Designing a minibinder against ribosome-binding factor A

The target is ribosome-binding factor A from the Bacteroidota/Chlorobiota group.

Target sequence: MSIRTERIAGEIMKALAAPLKRIAEELSAGFITVTEVRVSPDLQTARIYISVFGGRVTPTDVLAHIEEEEAGRLRAQVARSIQLRYAPQLRFYVDDSLDRAQRINALLDSVRPADEAEQGEGGATGEDDA

Starting binder sequence: SSEEAERVLERLAEEGDPRSVRAVQLYIINDIIADPPISEAELRLYDALVEAMLRNAEKRGDPEIIEQVERLRRVVEEVRAAQ

Modelled complex:
Amino acid sequence: MSIRTERIAGEIMKALAAPLKRIAEELSAGFITVTEVRVSPDLQTARIYISVFGGRVTPTDVLAHIEEEEAGRLRAQVARSIQLRYAPQLRFYVDDSLDRAQRINALLDSVRPADEAEQGEGGATGEDDA
Amino acid sequence: SSEEAERVLERLAEEGDPRSVRAVQLYIINDIIADPPISEAELRLYDALVEAMLRNAEKRGDPEIIEQVERLRRVVEEVRAAQ
């Protein structure tokens, strides 16, 4: 993925967190997490991979609900967040890749403060990395 | 409800198997991405989940999971310090 598509994927992931939390509550689905967002090079499609844990409904049932009842609203929320002329079409998939530590490590790296950001705030703790 | 999500997270952290740990990690990571600043109540919940996962990973003798949870703990600490 290019720097532009990676940035857009991150913004989509951010935009979907709150509505997916609401959907999980409405469905009594425990919680829903986004494991990955892949944006096509032409920016017309975004593939959203989700996992669902601990609720009374299956991941497949959650996916069907999203496709049938939420798709237009979610696309509109994404469009407002990313300020593109045309929002990508959202396609949702169930992700069973949690068996792989590599995905988790990549996500942990994505949320850690950058060296510049950590350097700017690092004095707060006085730790050896600050 | 958020109460249901919290109960599920606490159960998964206590189970401590690799898939349960990764599910809790993903939840915390998604929240950090989406919703800064993270409330003090949420940070306390995350501390408790991390500690439960570490206790259970140590009991299971799973060094890969211990390492992953320690990395998550450091991320949570860094987020707290940044706020």

Nothing here is measured: structures and outcomes alike are computed predictions.

The first candidate is R22A, and the prediction is a gain in binding. In binder helix 2, R22 hydrogen bonds to the backbone of target L98 and lies against target A101 and I104, whereas alanine touches only target R100. Binder Q68 now reaches target I104 and hydrogen bonds to the target's N105 and A101 backbone. Removing the long arginine may let helix 4 settle closer. This design becomes the template, the best so far, on which further edits are made.

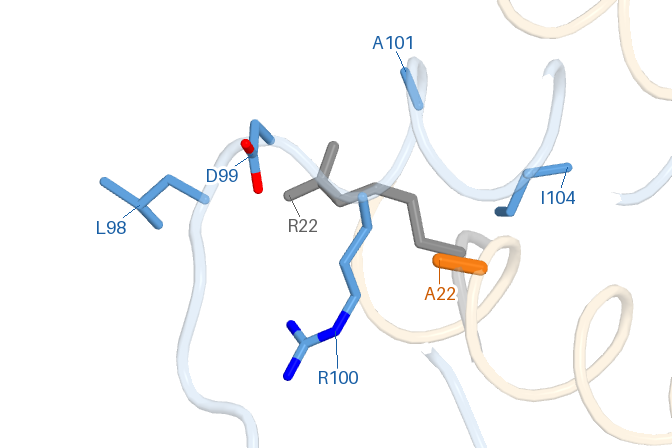
R22A, with the old side chain gray, the new one orange, and target residues including L98, R100, A101 and I104 blue. Throughout, dashed lines are the polar contacts of just the one model drawn; the text counts only contacts that most of the models share.

With E4A+I33V, predicted target engagement falls below the template's. In helix 1, alanine gives up the contacts of binder E4 with target S28 and G30. In helix 2, binder I33 spans target M13, K14 and V111, but the shorter valine keeps only M13. Either loss could matter, and both edits are dropped.

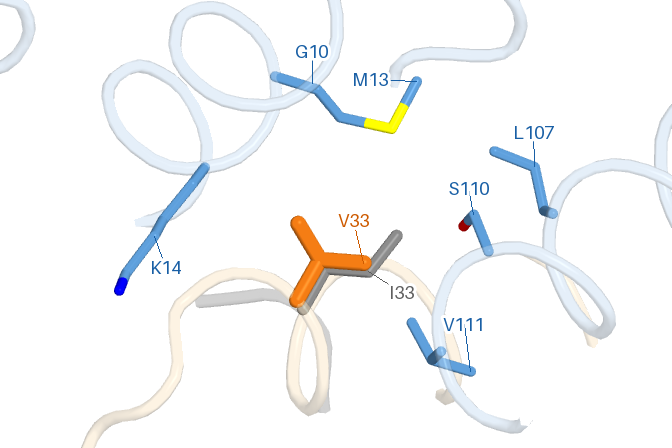
I33V among target residues including M13, K14 and V111.

Modelling I33V+Q68H suggests much poorer binding. This time valine keeps target K14 and V111 but misses M13. Histidine preserves the hydrogen bond to target N105 while losing target A101 and I104, and binder V75 and E78 part from target R112. The rigid ring may be a poor substitute for flexible glutamine, though its share of the loss is uncertain. The template stays.

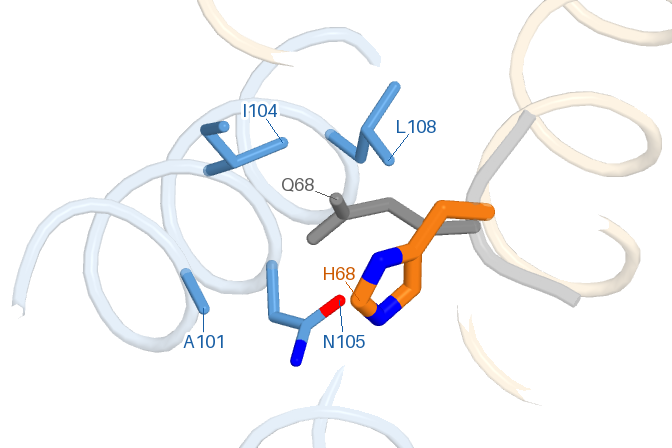
Q68H with target A101, I104, N105 and L108.

The prediction for L12A+L43F is a gain. Binder L12 in helix 1 touches target F31 and F53, and alanine retains only F53. Position 43 in helix 3 has no lasting target contact with either side chain. Elsewhere, binder Y27 picks up target K21, while binder R71 comes near the similarly charged target R112. The helices may be repacking, but the contacts do not single out either edit. Both join the template.

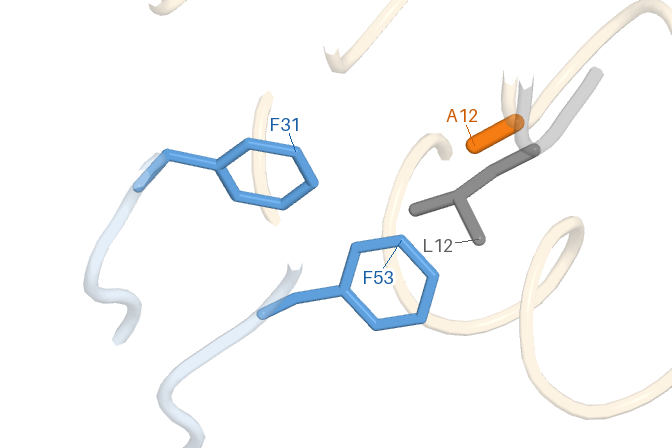
L12A beside target F31 and F53.

For L9F+A23V, computed engagement is greatly reduced. In the template, binder L9 rests on target F31, and binder A23 sits against target F31 and F53. After the edits, the binder cannot be placed reliably. Both side chains grow, so crowding at these aromatic rings is a reasonable inference. Neither edit is kept.

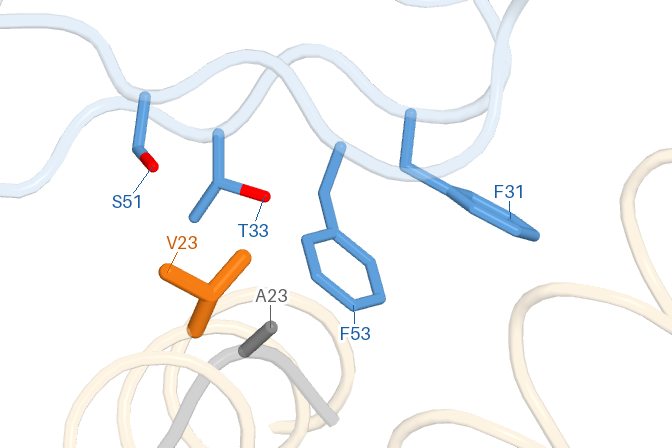
A23V with target F31, T33, S51 and F53.

Modelling E40P suggests essentially unchanged binding. Neither glutamate nor proline holds a target contact from this site in helix 3, although binder A82 gains one with target P113. Proline is often tolerated near the start of a helix, which may apply here. The template keeps E40.

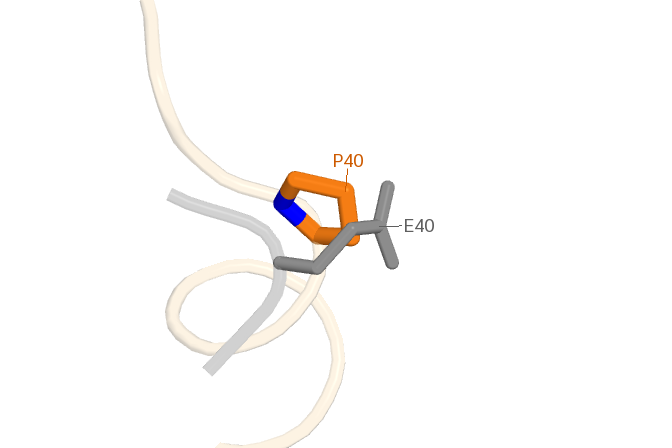
E40P, with no target residue near enough to draw.

For E14A+I38F, the predicted result is a gain. Binder position 14 lies in helix 1 and position 38 in a loop, and neither engages the target steadily before or after. Alanine favors helices and phenylalanine might improve the binder's own packing, but the contacts do not explain the result. Both edits enter the template.

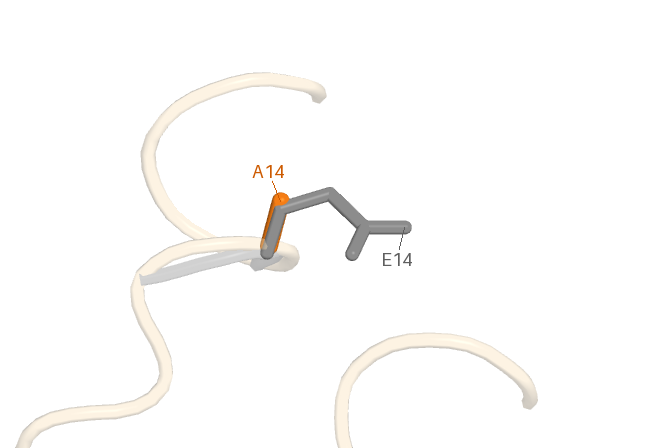
E14A, with no target residue within drawing range.

Under N30V+I33D, predicted engagement drops sharply. Binder N30, in helix 2, lies against target T33 and hydrogen bonds to the backbone of target V34, a bond that a valine side chain cannot make. Aspartate at binder position 33 would put a charge beside the hydrophobic target M13 and V111. Either could be costly, but no dependable bound structure emerges to show how. The pair is discarded.

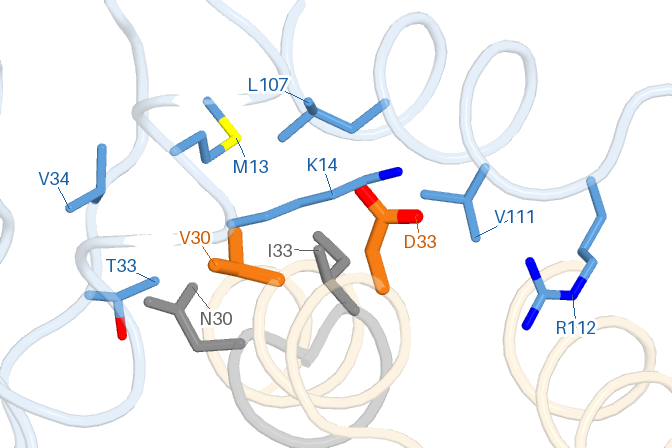
N30V+I33D with target residues including M13, K14, T33, V34 and V111.

Modelling A23T+E78Q points to far weaker binding. Threonine keeps target F53 but loses F31. Nearby, binder V8 leaves target F31, binder A12 leaves target F53, and binder Y27 leaves target K21. In helix 4, glutamine firms up a marginal contact with target P113. The losses cluster around binder position 23, suggesting that a branched side chain there, like the earlier valine, pries the surfaces apart. The template stands.

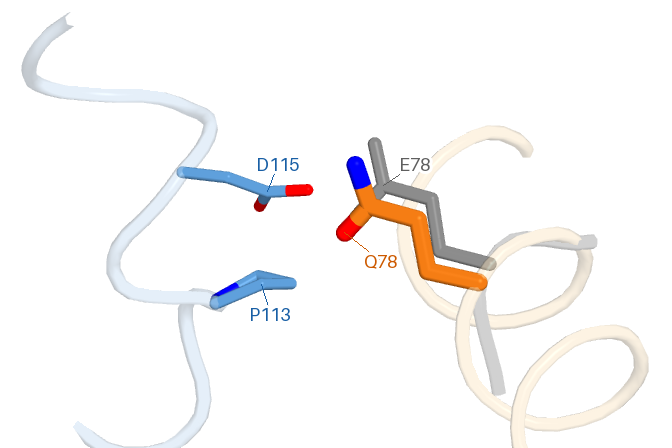
E78Q beside target P113 and D115.

The prediction for I32V+E78D is little or no change. Valine in helix 2 still meets target V111, as isoleucine does, and aspartate loses only a glancing contact with target P113. Binder R71 adds a hydrogen bond to target N105, and binder V75 reaches target V111. Both shorter side chains appear tolerable, but neither is adopted.

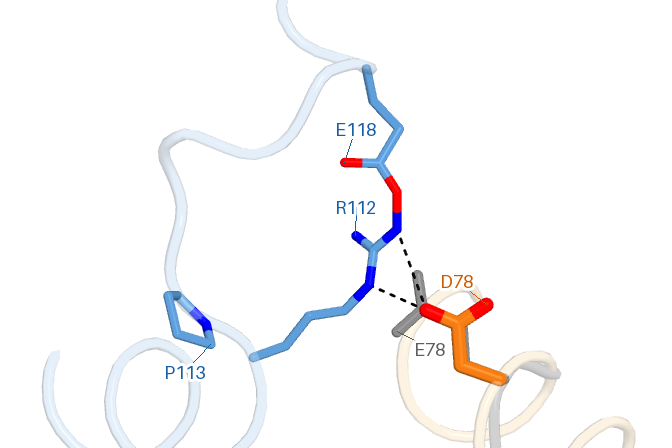
E78D with target R112, P113 and E118.

With V24I+A34D, modelled engagement is far below the template's. Both helix 2 positions lie at the margin of the interface: binder V24 grazes target F31, and binder A34 grazes target K14 and A17. The candidate has no trustworthy placement on the target. Light contact need not mean spare room, and added bulk or charge may fit poorly here. Both edits are left behind.

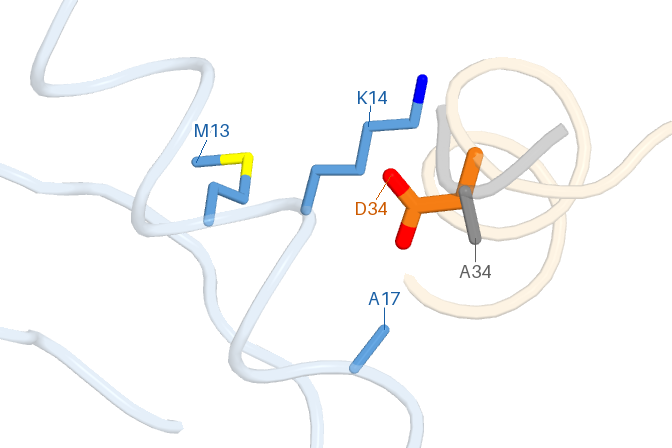
A34D near target M13, K14 and A17.

Modelling I33K+L72I suggests a large loss of binding. Lysine still touches target M13 and V111 and adds a hydrogen bond to target S110, but it loses target K14, and binder I32 slips off target V111. Isoleucine at position 72 in helix 4 keeps the contact with target L108. A charge in a largely hydrophobic site is a plausible cause, although branching at position 72 may also contribute. The template is retained.

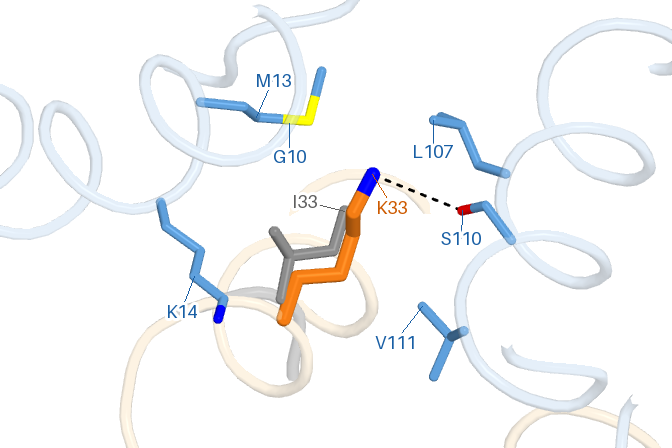
I33K among target residues including M13, K14, S110 and V111.

The predicted result for E4R+A12E is a large loss. Arginine gives up the faint contacts of binder E4 with target S28 and G30. Glutamate at position 12 still touches target F53, but that ring loses binder V8 and gains binder S20. Since leucine and alanine both serve at position 12, charge may be more troublesome than size, though E4R is not ruled out. Neither edit carries forward.

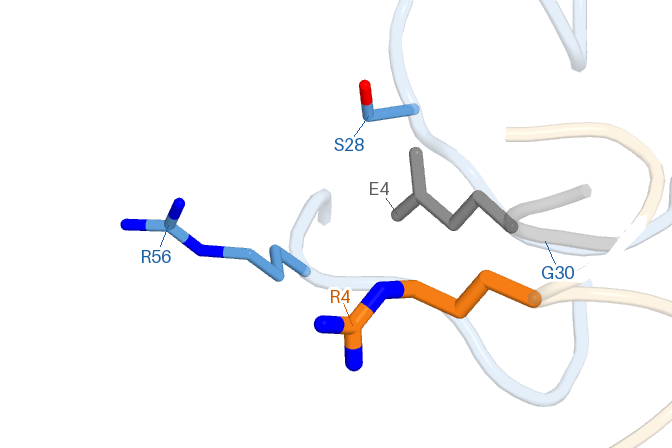
E4R with target S28, G30 and R56.

For D31H+E78K, expected engagement is much reduced. Binder D31 in helix 2 forms a salt bridge with target K21. Histidine merely rests against target A17 and K21, and binder Y27 also loses that lysine. The new binder K78 contacts target P113, and helix 4 gains other contacts too. These apparently cannot offset the missing charge pair, although the charge reversal at position 78 may itself hurt. The template is unchanged.

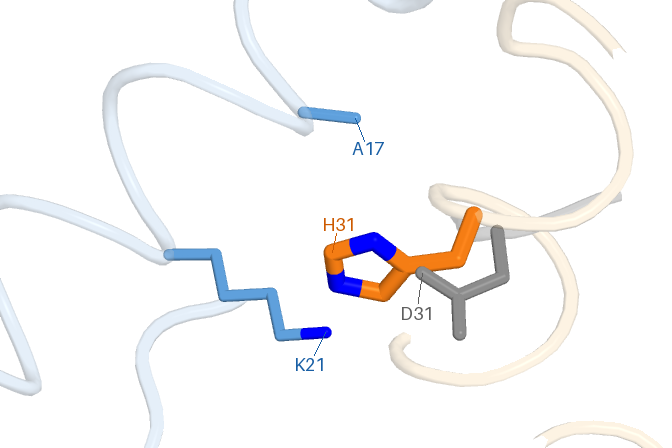
D31H beside target A17 and K21.

Modelling S2R+N30L indicates much poorer binding. Near the binder's N-terminus, serine and arginine alike only brush target E25. Leucine at position 30 touches target M13 and V34, but loses target T33 and the hydrogen bond to the target V34 backbone. Together with the earlier valine, this suggests that the site needs a polar partner for the target strand, though neither edit is tested alone. The pair is set aside.

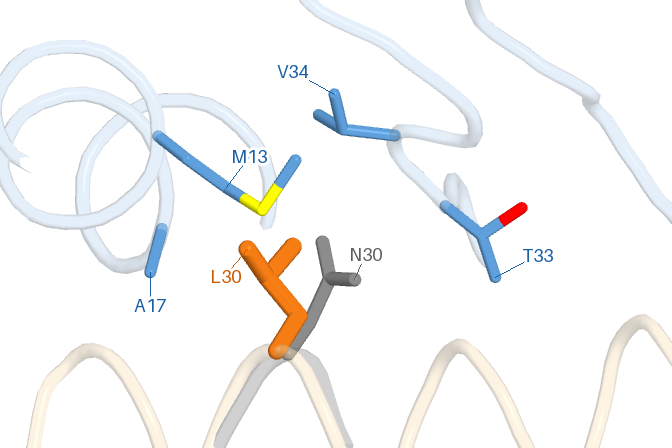
N30L with target M13, A17, T33 and V34.

For R11N, the prediction is no appreciable change. This helix 1 position makes no persistent target contact as arginine or as asparagine, so its length and charge probably matter little to the interface. The template keeps R11.

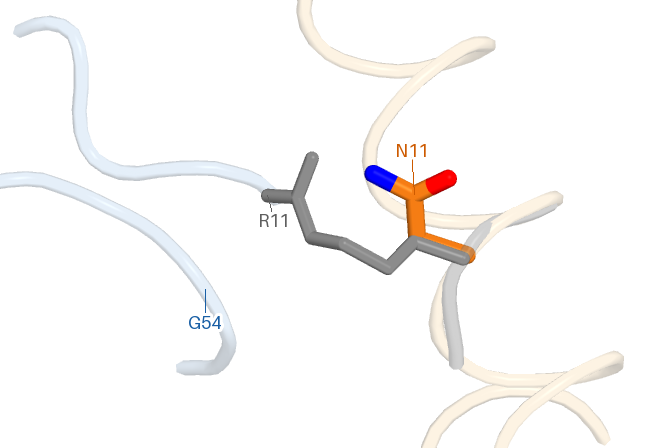
R11N near target G54.

With L26Y, computed engagement is reduced. Binder L26 in helix 2 fits against target T33, T35 and I104. Tyrosine keeps these and extends to target S51, R103 and L107, while binder Y27 loses target K21. The larger ring may shift the helix or bury its hydroxyl unfavorably, so touching more of the target need not mean fitting it better. Leucine stays.

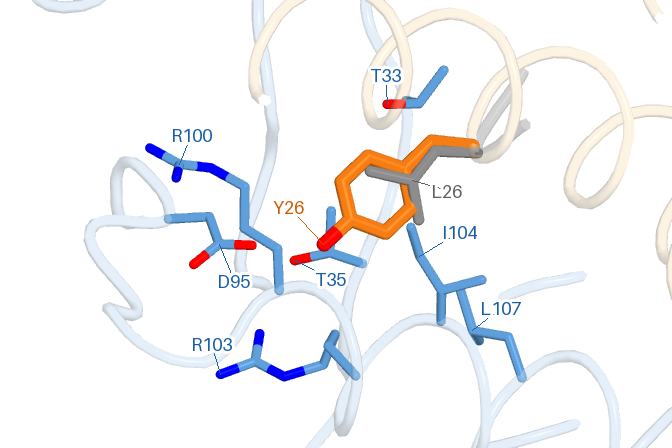
L26Y among target residues including T33, T35, R103, I104 and L107.

Modelling Q25W+I33D suggests far poorer binding. In the template, binder Q25 in helix 2 lies against target I104, and binder I33 against target M13, K14 and V111. The candidate yields no reliable complex. Aspartate at position 33 is common to this and an earlier such result, which casts suspicion on it, but bulky tryptophan could also interfere. Neither is kept.

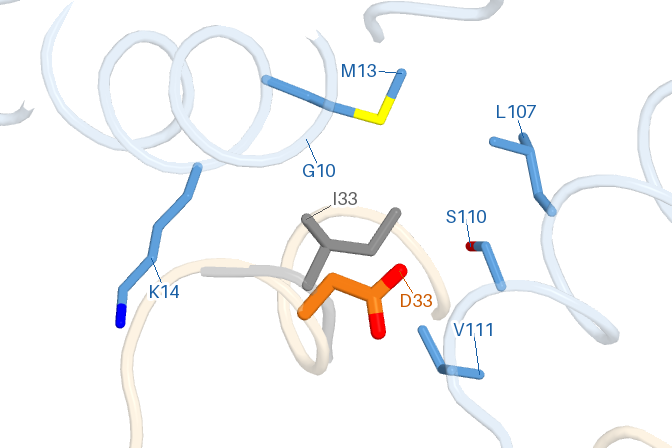
I33D laid onto the template's pose, with target residues including M13, K14 and V111.

The prediction for I32L is about the same binding as the template's. Leucine maintains the contact with target V111, while binder R71 gains a hydrogen bond to target N105 and binder V75 meets target V111. As with valine, another aliphatic side chain seems to do the same job at position 32. The edit is not adopted.

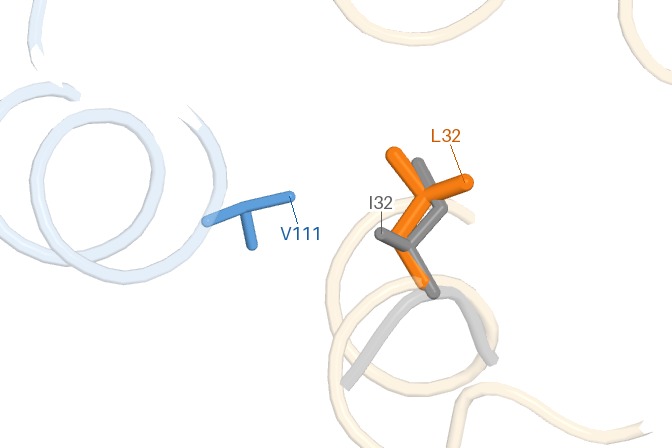
I32L beside target V111.

The best design overall is therefore the template carrying L12A+E14A+R22A+I38F+L43F. It is predicted to bind far better than the starting design, and its interface is modelled with confidence.

Final binder sequence: SSEEAERVLERAAAEGDPRSVAAVQLYIINDIIADPPFSEAEFRLYDALVEAMLRNAEKRGDPEIIEQVERLRRVVEEVRAAQ

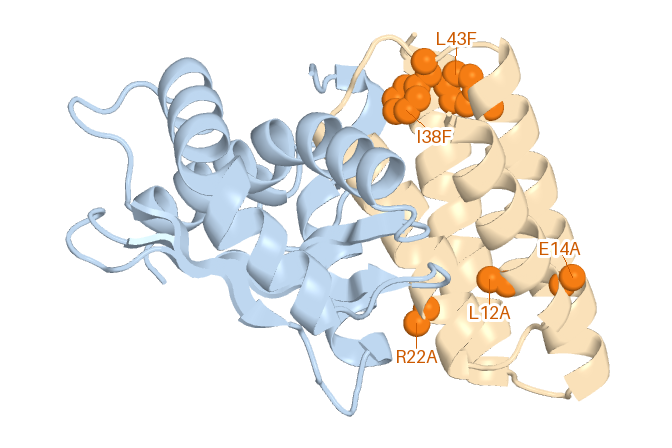
The final complex, with the target pale blue, the binder pale orange, and side chains that differ from the start as orange spheres.

Against this target, the predictions favor an interface carried by binder helix 2. Its hydrophobic anchors are L26 against target T33, T35 and I104, binder I29 against target L107 and L108, and binder I33 against target M13, K14 and V111. Binder position 32 accepts isoleucine, valine or leucine. The favored polar partners are binder N30, for the backbone of target V34, and binder D31, for the charge of target K21.

On one flank, the predictions favor nonpolar binder residues V8, L9, A12 and A23, along with Y27, over the patch formed by target F31 and F53. On the other, they favor a small residue at binder position 22, the only gain traced to a single edit. There, binder Q68 hydrogen bonds to target A101 and N105, binder L72 covers target L108, and binder R71 pairs with target D109.

The predictions argue against tyrosine at binder position 26. Less certainly, because the evidence comes from paired edits, they also disfavor branching at 23, hydrophobic replacements at 30, loss of the acid at 31, a shorter or charged side chain at 33, and acidic residues at 12 or 34.